# Side-chain replacements in a minibinder against a SnoaL-like protein

Our target was a SnoaL-like domain-containing protein from Enterobacteriaceae.

Target sequence: MRIITSLLDPAENSAQRENMACLLTGLFKGEIDPAEVFTADYQQFTDGHELDYQGFVQHLNHVRAQIREIAFTVEEISCQNHLLADRHIVTVTYPEGHQAVLEVYMFAALREGKIWRIHEVTRALSGNASDRALAHATQ

Starting minibinder, 80 residues: QFISYKFLMFFLKHVMKFAKREGVPIDEEKVAEITKKAKEVENSNLSEEEKDEEFEKLLQEALALQKKVYEALREKEAAQ

A model of the two together, with the target as the first chain:
Amino acid sequence: MRIITSLLDPAENSAQRENMACLLTGLFKGEIDPAEVFTADYQQFTDGHELDYQGFVQHLNHVRAQIREIAFTVEEISCQNHLLADRHIVTVTYPEGHQAVLEVYMFAALREGKIWRIHEVTRALSGNASDRALAHATQ
Amino acid sequence: QFISYKFLMFFLKHVMKFAKREGVPIDEEKVAEITKKAKEVENSNLSEEEKDEEFEKLLQEALALQKKVYEALREKEAAQ
Repeated sequence: MRIITSLLDPAENSAQRENMACLLTGLFKGEIDPAEVFTADYQQFTDGHELDYQGFVQHLNHVRAQIREIAFTVEEISCQNHLLADRHIVTVTYPEGHQAVLEVYMFAALREGKIWRIHEVTRALSGNASDRALAHATQ
Repeated sequence: QFISYKFLMFFLKHVMKFAKREGVPIDEEKVAEITKKAKEVENSNLSEEEKDEEFEKLLQEALALQKKVYEALREKEAAQ
């Protein structure tokens, strides 16, 4: 039994949303090891940009270095078998205090209880025009 | 290792924070028990595979605790 399926399979939808938000928060804050969640051959496709596993780890490190605070709210989630879909809101607070709010639509393919592939698109709800690039930046 | 001490404790903290936020009780003795067992496993001479198995059992206990928290929340909502 793996982290993703353990958190989602037994839970009602409201608990699934809270658990997914917890997972995302832990990843971006460095509290969760990505190797526990993602396969070694993981790839993501965000707004036409590709990252492999190591690129994703660099992305997590970059976001952590650039922001003061990050918060996730999962608005909708559905999980069945080997497919997970969510719509979540990311609120980022920069060191100087301004905020960016992004909406993310995400489809994840699961393999052996880990995330194998993500396809996602993002939309800026508020903040500066450059804030959307944070969704896939690695440097 | 699929389940780590760090993840288990992070998840348990999440469940406790949720219960506090929603104003519902959580079984504090069970939280303390899971925490104690997790520390014992982490500090043990068990192999990585054996630790992973023990942490997985403890994660299932934490998930059962979360289920009870949600049951309490639904009872509170029904009483209002």

Every structure and every verdict on binding here was computed, and none was measured.

## Phenylalanine in place of His14

We began in the binder's first helix, with phenylalanine in place of His14. By the model, this candidate was less likely to bind. The histidine had rested against the target's Glu18 and Cys22, and perhaps its smaller, polar ring suited that acidic neighbourhood. No reliable pose emerged to check that idea, and the starting design remained the parent sequence.

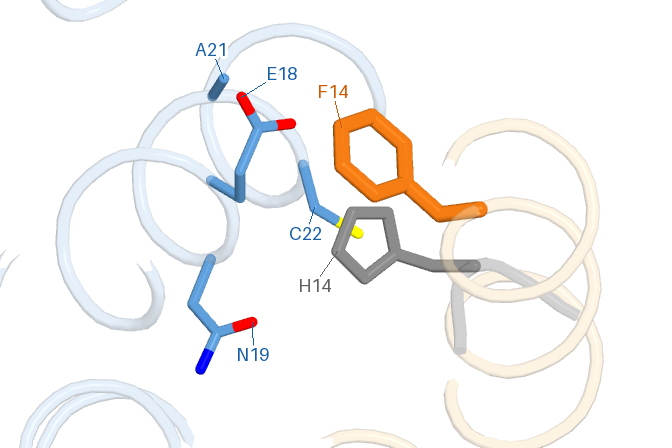
Phenylalanine (orange) in place of His14 (gray), with target residues Glu18, Asn19, Ala21 and Cys22 in blue. Throughout, dashed lines are the polar contacts of just the one model drawn; the description keeps to bonds found in a majority of the models.

## Arginine in place of Lys6, serine in place of Gln60

Arginine in place of Lys6, with serine in place of Gln60, left the predicted chance of binding about the same. In helix 1, Arg6 kept the lysine's contacts with the target's Gly30 and Glu31 and added a salt bridge to Glu31. In helix 3, Ser60 gave up faint contacts, and Leu63, Tyr70 and Arg74 also lost interactions. Gains and losses may have cancelled, and neither replacement was kept.

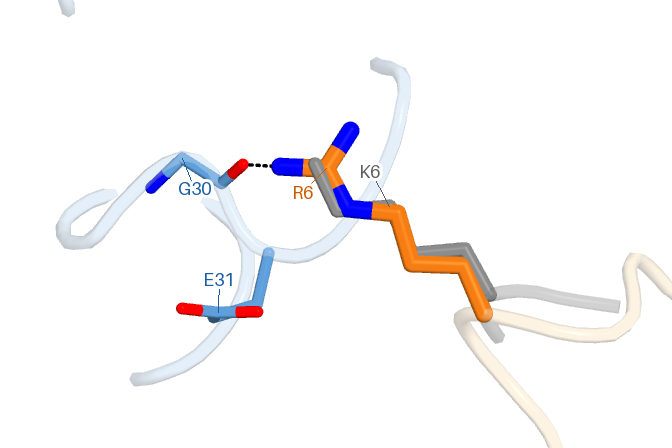
Arginine in place of Lys6, beside the target's Gly30 and Glu31.

## Glutamate in place of Arg74

With glutamate in place of Arg74, in helix 3, the model rated binding less likely. The arginine had made a salt bridge to the target's Glu12 and a hydrogen bond to its Ser14. Reversing the charge probably set two acids against each other, though this discarded candidate gave no dependable pose.

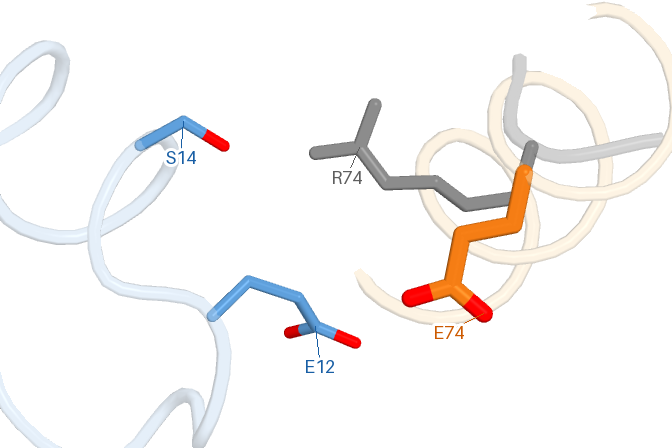
Glutamate in place of Arg74, near the target's Glu12 and Ser14.

## Arginine in place of Tyr70

One helical turn away, arginine in place of Tyr70 made binding more likely, by the model. The tyrosine had lain against the target's Glu12, Ser14 and Ala15. Arginine covered the same patch while forming a salt bridge to Glu12 and a hydrogen bond to Ser14, a bond that the binder's Arg74 lost. A second positive charge apparently suited this acidic spot, and the candidate became the parent sequence.

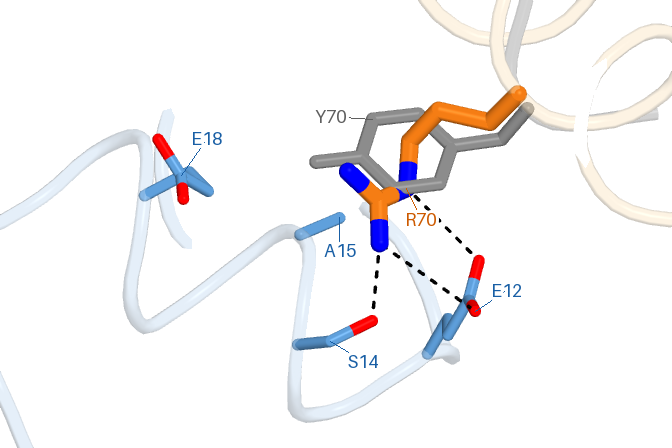
Arginine in place of Tyr70, with the target's Glu12, Ser14, Ala15 and Glu18.

## Tyrosine in place of Phe7, isoleucine in place of Arg74

Next came tyrosine in place of Phe7 and isoleucine in place of Arg74, a candidate computed to be far less likely to bind. In helix 1, Phe7 had sat against the target's hydrophobic Ile3, Leu7 and Ile32, while Arg74 had paired with its Glu12. With two changes and no trustworthy pose, we could not divide the blame. Both were dropped.

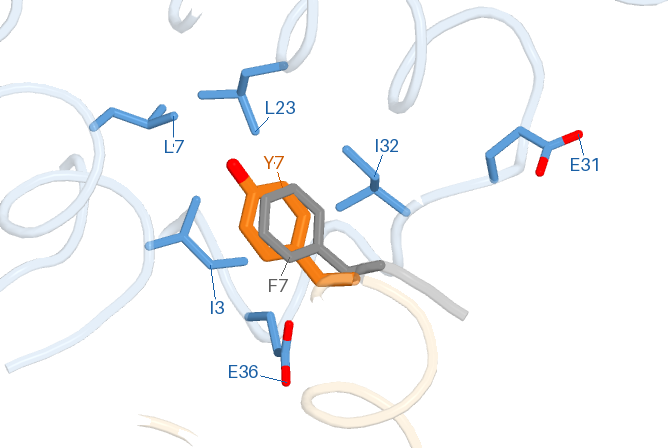
Tyrosine in place of Phe7, among target residues including Ile3, Leu7 and Ile32.

## Lysine in place of Glu56, phenylalanine in place of Gln60

Lysine in place of Glu56 and phenylalanine in place of Gln60, both in helix 3, made predicted binding much less likely. Glu56 had formed a salt bridge with the target's Arg2, and Gln60 a hydrogen bond with its Ser6. The lysine found no lasting partner, and the phenylalanine simply leaned on the target's Met1 and Ser6. Losing either polar link could have mattered, and the parent sequence stood.

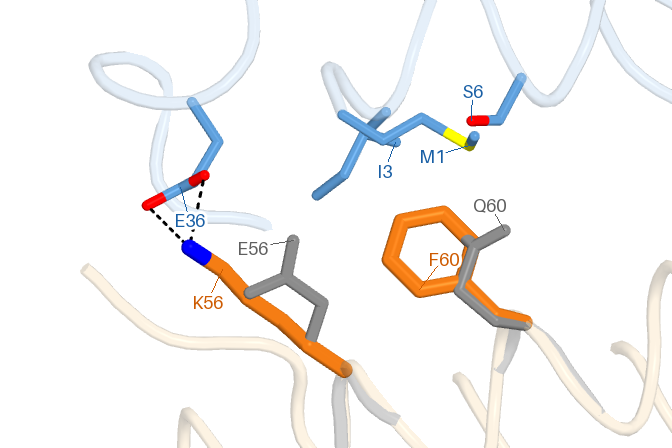
Lysine in place of Glu56 and phenylalanine in place of Gln60, near the target's Met1 and Ser6, with the old binder overlaid on the new pose.

## Arginine in place of Phe10

Back in helix 1, arginine in place of Phe10 gave a candidate that the model judged more likely to bind. The ring had covered the target's Cys22, Gly26 and Glu31. Arginine lay along Thr25 and Lys29 and made a salt bridge to Glu31, which plausibly outweighed repulsion from Lys29. The pose also shifted, bringing the binder's Ser4 into a backbone hydrogen bond with Glu31. This replacement was carried forward.

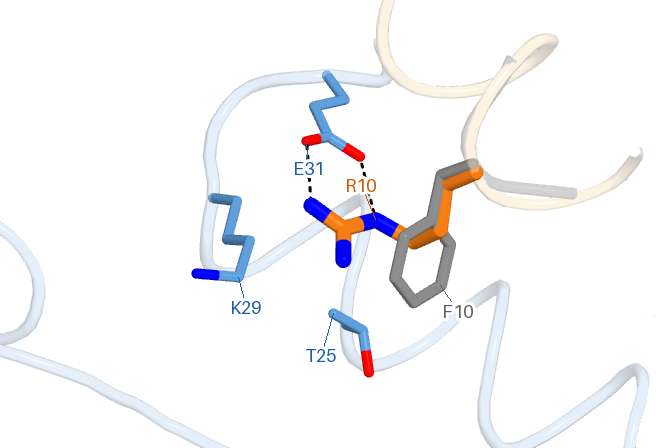
Arginine in place of Phe10, by the target's Thr25, Lys29 and Glu31, with the old binder overlaid on the new pose.

## Tyrosine in place of Phe7

On its own, tyrosine in place of Phe7 lowered the computed likelihood of binding. It kept the phenylalanine's contacts with the target's Cys22, Gly26, Glu31 and Ile32, and even added Ile3 and Leu23. So why the decline? The contacts did not say, but burying a hydroxyl without a hydrogen-bond partner may have been costly. Phe7 stayed.

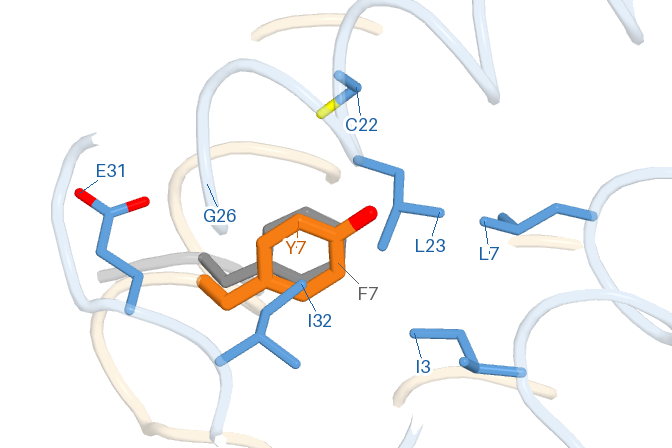
Tyrosine in place of Phe7, amid target residues including Ile3, Cys22, Leu23 and Ile32.

## Lysine in place of Arg10

With lysine in place of Arg10, the candidate was less likely to bind, by the model. Lysine preserved the salt bridge to the target's Glu31 and stayed near the like charge of Lys29, but no longer nestled against Thr25 and Lys29. Charge alone seemed insufficient, and the longer, broader arginine was retained.

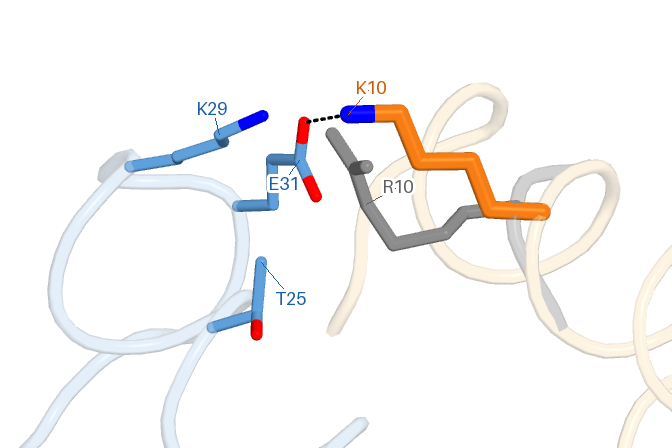
Lysine in place of Arg10, with the target's Thr25, Lys29 and Glu31.

## Glutamine in place of Phe2

In the binder's opening loop, glutamine in place of Phe2 left modelled binding about as likely as before. The ring's contacts with the target's Met1 and Glu36 disappeared, and glutamine made no stable ones. Extra packing by the binder's Phe7 and Arg10 may have compensated. The parent sequence was unchanged.

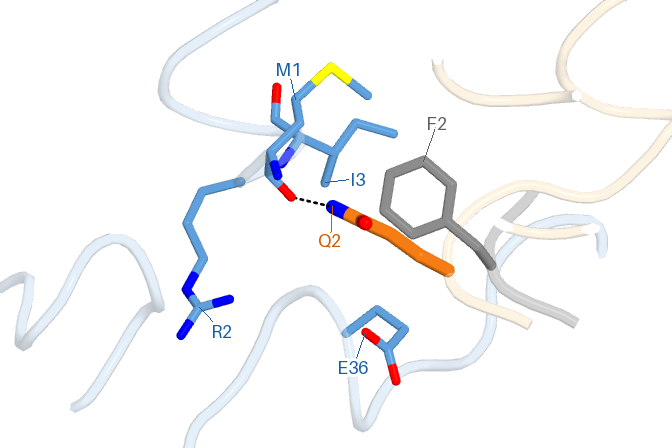
Glutamine in place of Phe2, near the target's Met1, Arg2, Ile3 and Glu36.

## Isoleucine in place of Arg74

Isoleucine in place of Arg74, this time alone, was predicted to make binding less likely. The salt bridge to the target's Glu12 vanished, and the short hydrophobic side chain held on to nothing. Together with the earlier glutamate, this suggested that the position needed a positive charge with reach. Arg74 remained.

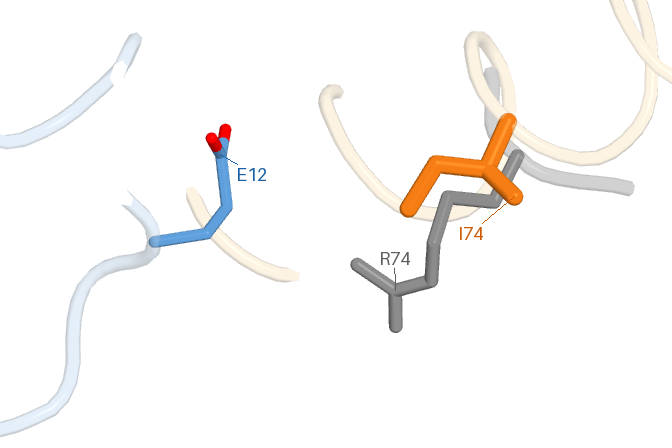
Isoleucine in place of Arg74, with the target's Glu12.

## Asparagine in place of Gln1

Asparagine in place of Gln1 made little difference to the computed chance of binding. At the tip of the chain, glutamine had only grazed the target's Asp33, and the shorter amide only grazed Asp33 and Glu36. Neither appeared to contribute much, and the replacement was not kept.

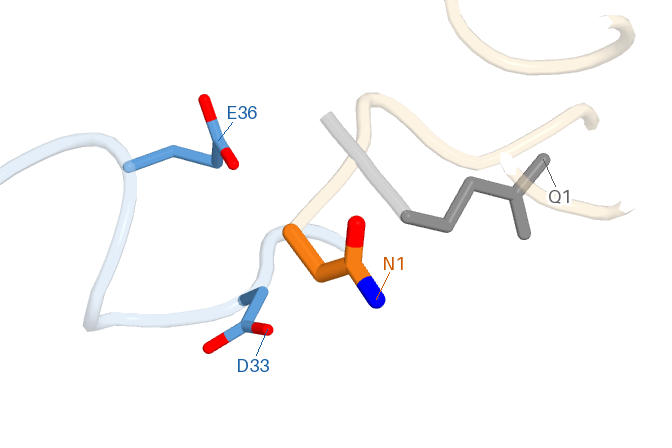
Asparagine in place of Gln1, near the target's Asp33 and Glu36, with the old binder overlaid on the new pose.

## Lysine in place of Phe2

Lysine in place of Phe2 raised the predicted likelihood of binding. Where the ring had touched the target's Met1 and Glu36, Lys2 stayed against Glu36 and made a backbone-to-backbone hydrogen bond with Asp33. Neutral glutamine had brought no gain, so positive charge may have helped settle the loop beside these two acids. This became the parent sequence.

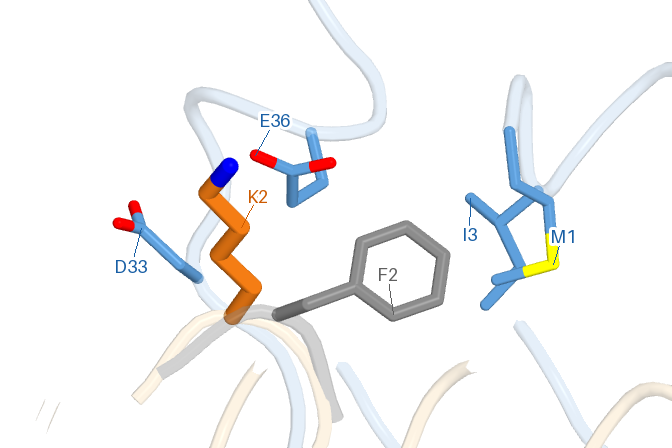
Lysine in place of Phe2, with the target's Met1, Ile3, Asp33 and Glu36.

## Leucine in place of Ala38

With leucine in place of Ala38, the model found the candidate about equally likely to bind. This position lay in helix 2, where neither side chain made lasting contact with the target. The extra bulk seemed to be tolerated, but it was not carried forward.

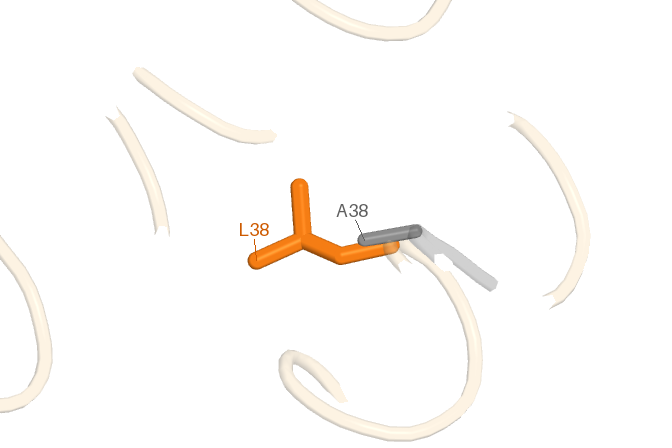
Leucine in place of Ala38, with no target residue near enough to draw.

## Tryptophan in place of Phe7, lysine in place of Arg70

Tryptophan in place of Phe7 and lysine in place of Arg70 gave a candidate that was less likely to bind, by the model. The larger ring lost touch with the target's Ile3 and Gly26, but reached Leu7 and made a hydrogen bond to the backbone of Cys22. Lys70 reproduced the arginine's contacts, which by then included a salt bridge to the target's Glu18. A poorer fit of the ring was one possible cause, though the lysine could not be ruled out. Neither replacement was kept.

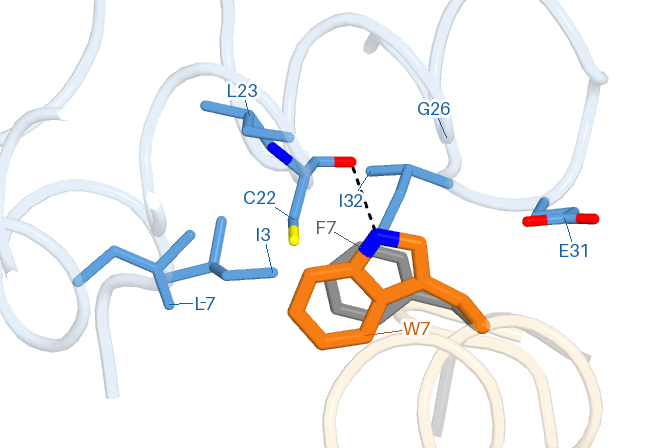
Tryptophan in place of Phe7, among target residues including Ile3, Leu7, Cys22, Gly26 and Ile32.

## Isoleucine in place of Ala62, arginine in place of Lys67

Isoleucine in place of Ala62, together with arginine in place of Lys67, made binding more likely, by the model. Neither helix 3 position steadily touched the target before or after, so the contacts did not explain the result. An effect on the binder's own fold was conceivable, but neither replacement could be credited alone. Both entered the parent sequence.

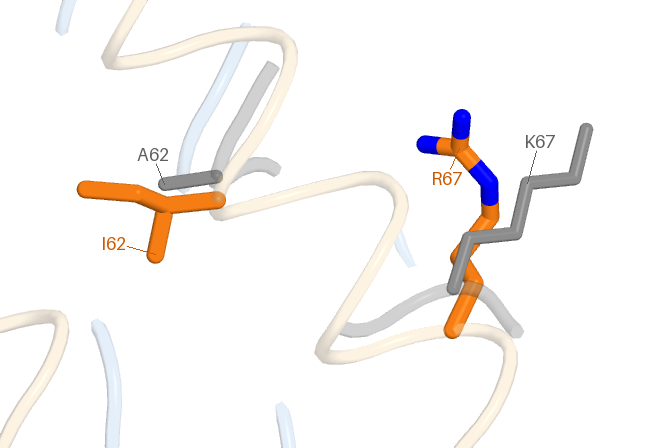
Isoleucine in place of Ala62 and arginine in place of Lys67, with no target residue close enough to be shown.

## Phenylalanine in place of Arg10

Phenylalanine in place of Arg10 restored the starting residue, and the model rated this candidate far less likely to bind. The ring spread over the target's Cys22, Thr25, Gly26, Glu31 and Ile32, but the salt bridge to Glu31 was gone. The binder's Lys2 also lost its hold on the target's Asp33 and Glu36, which suggested that Arg10 had supported the pose on which the opening loop depended. The arginine stayed.

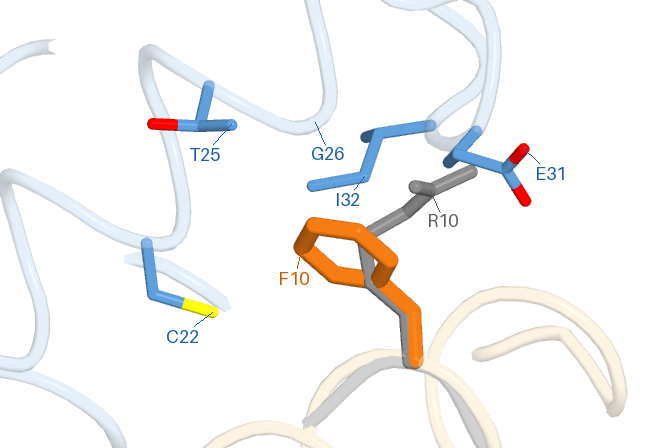
Phenylalanine in place of Arg10, by the target's Cys22, Thr25, Gly26, Glu31 and Ile32, with the old binder overlaid on the new pose.

## The final design and what the predictions favored

The best design carried lysine in place of Phe2, isoleucine in place of Ala62, and arginine in place of Phe10, Lys67 and Tyr70. By the model, it was far more likely to bind than the starting design, and its interface was predicted with confidence.

Final sequence: QKISYKFLMRFLKHVMKFAKREGVPIDEEKVAEITKKAKEVENSNLSEEEKDEEFEKLLQEILALQRKVREALREKEAAQ

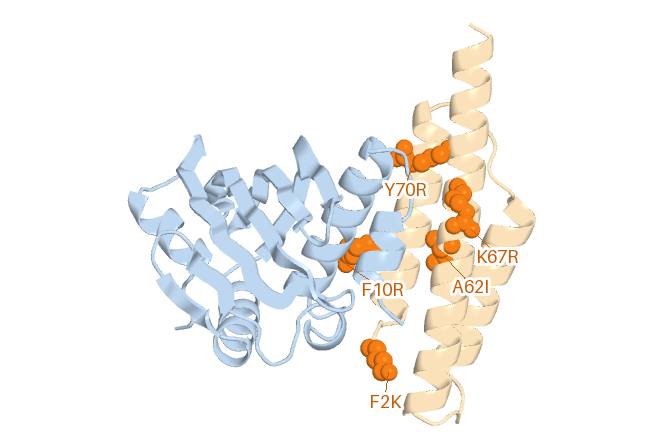
The whole final complex, with the target in pale blue, the binder in pale orange and the side chains that differ from the start as orange spheres.

So what did this target want from a binder? Above all, the predictions favored long, positively charged side chains facing its acidic residues. In helix 3, that meant arginines at positions 70 and 74, both paired with the target's Glu12. In helix 1, it meant arginine at position 10, paired with the target's Glu31, where lysine and phenylalanine each fell short. In the opening loop, it meant lysine at position 2, beside the target's Asp33 and Glu36.

Between those charges, the predictions favored a plain phenylalanine at position 7, against the target's Gly26 and Ile32, and a polar histidine at position 14, beside its Glu18. The binder's Phe11, Phe18, Arg21 and Gln66 also lined the modelled interface but were never varied, while Ile62 and Arg67 were favored only as a pair and for no visible reason.

The changes to avoid, by the model, were an acidic or hydrophobic side chain at position 74, phenylalanine at position 10 or 14, and lysine at position 56 combined with phenylalanine at position 60. At position 7, tyrosine was disfavored and tryptophan was suspect. Touching more of the target was no guarantee of better predicted binding, which seemed to depend on each side chain suiting the charge and shape of the patch it faced.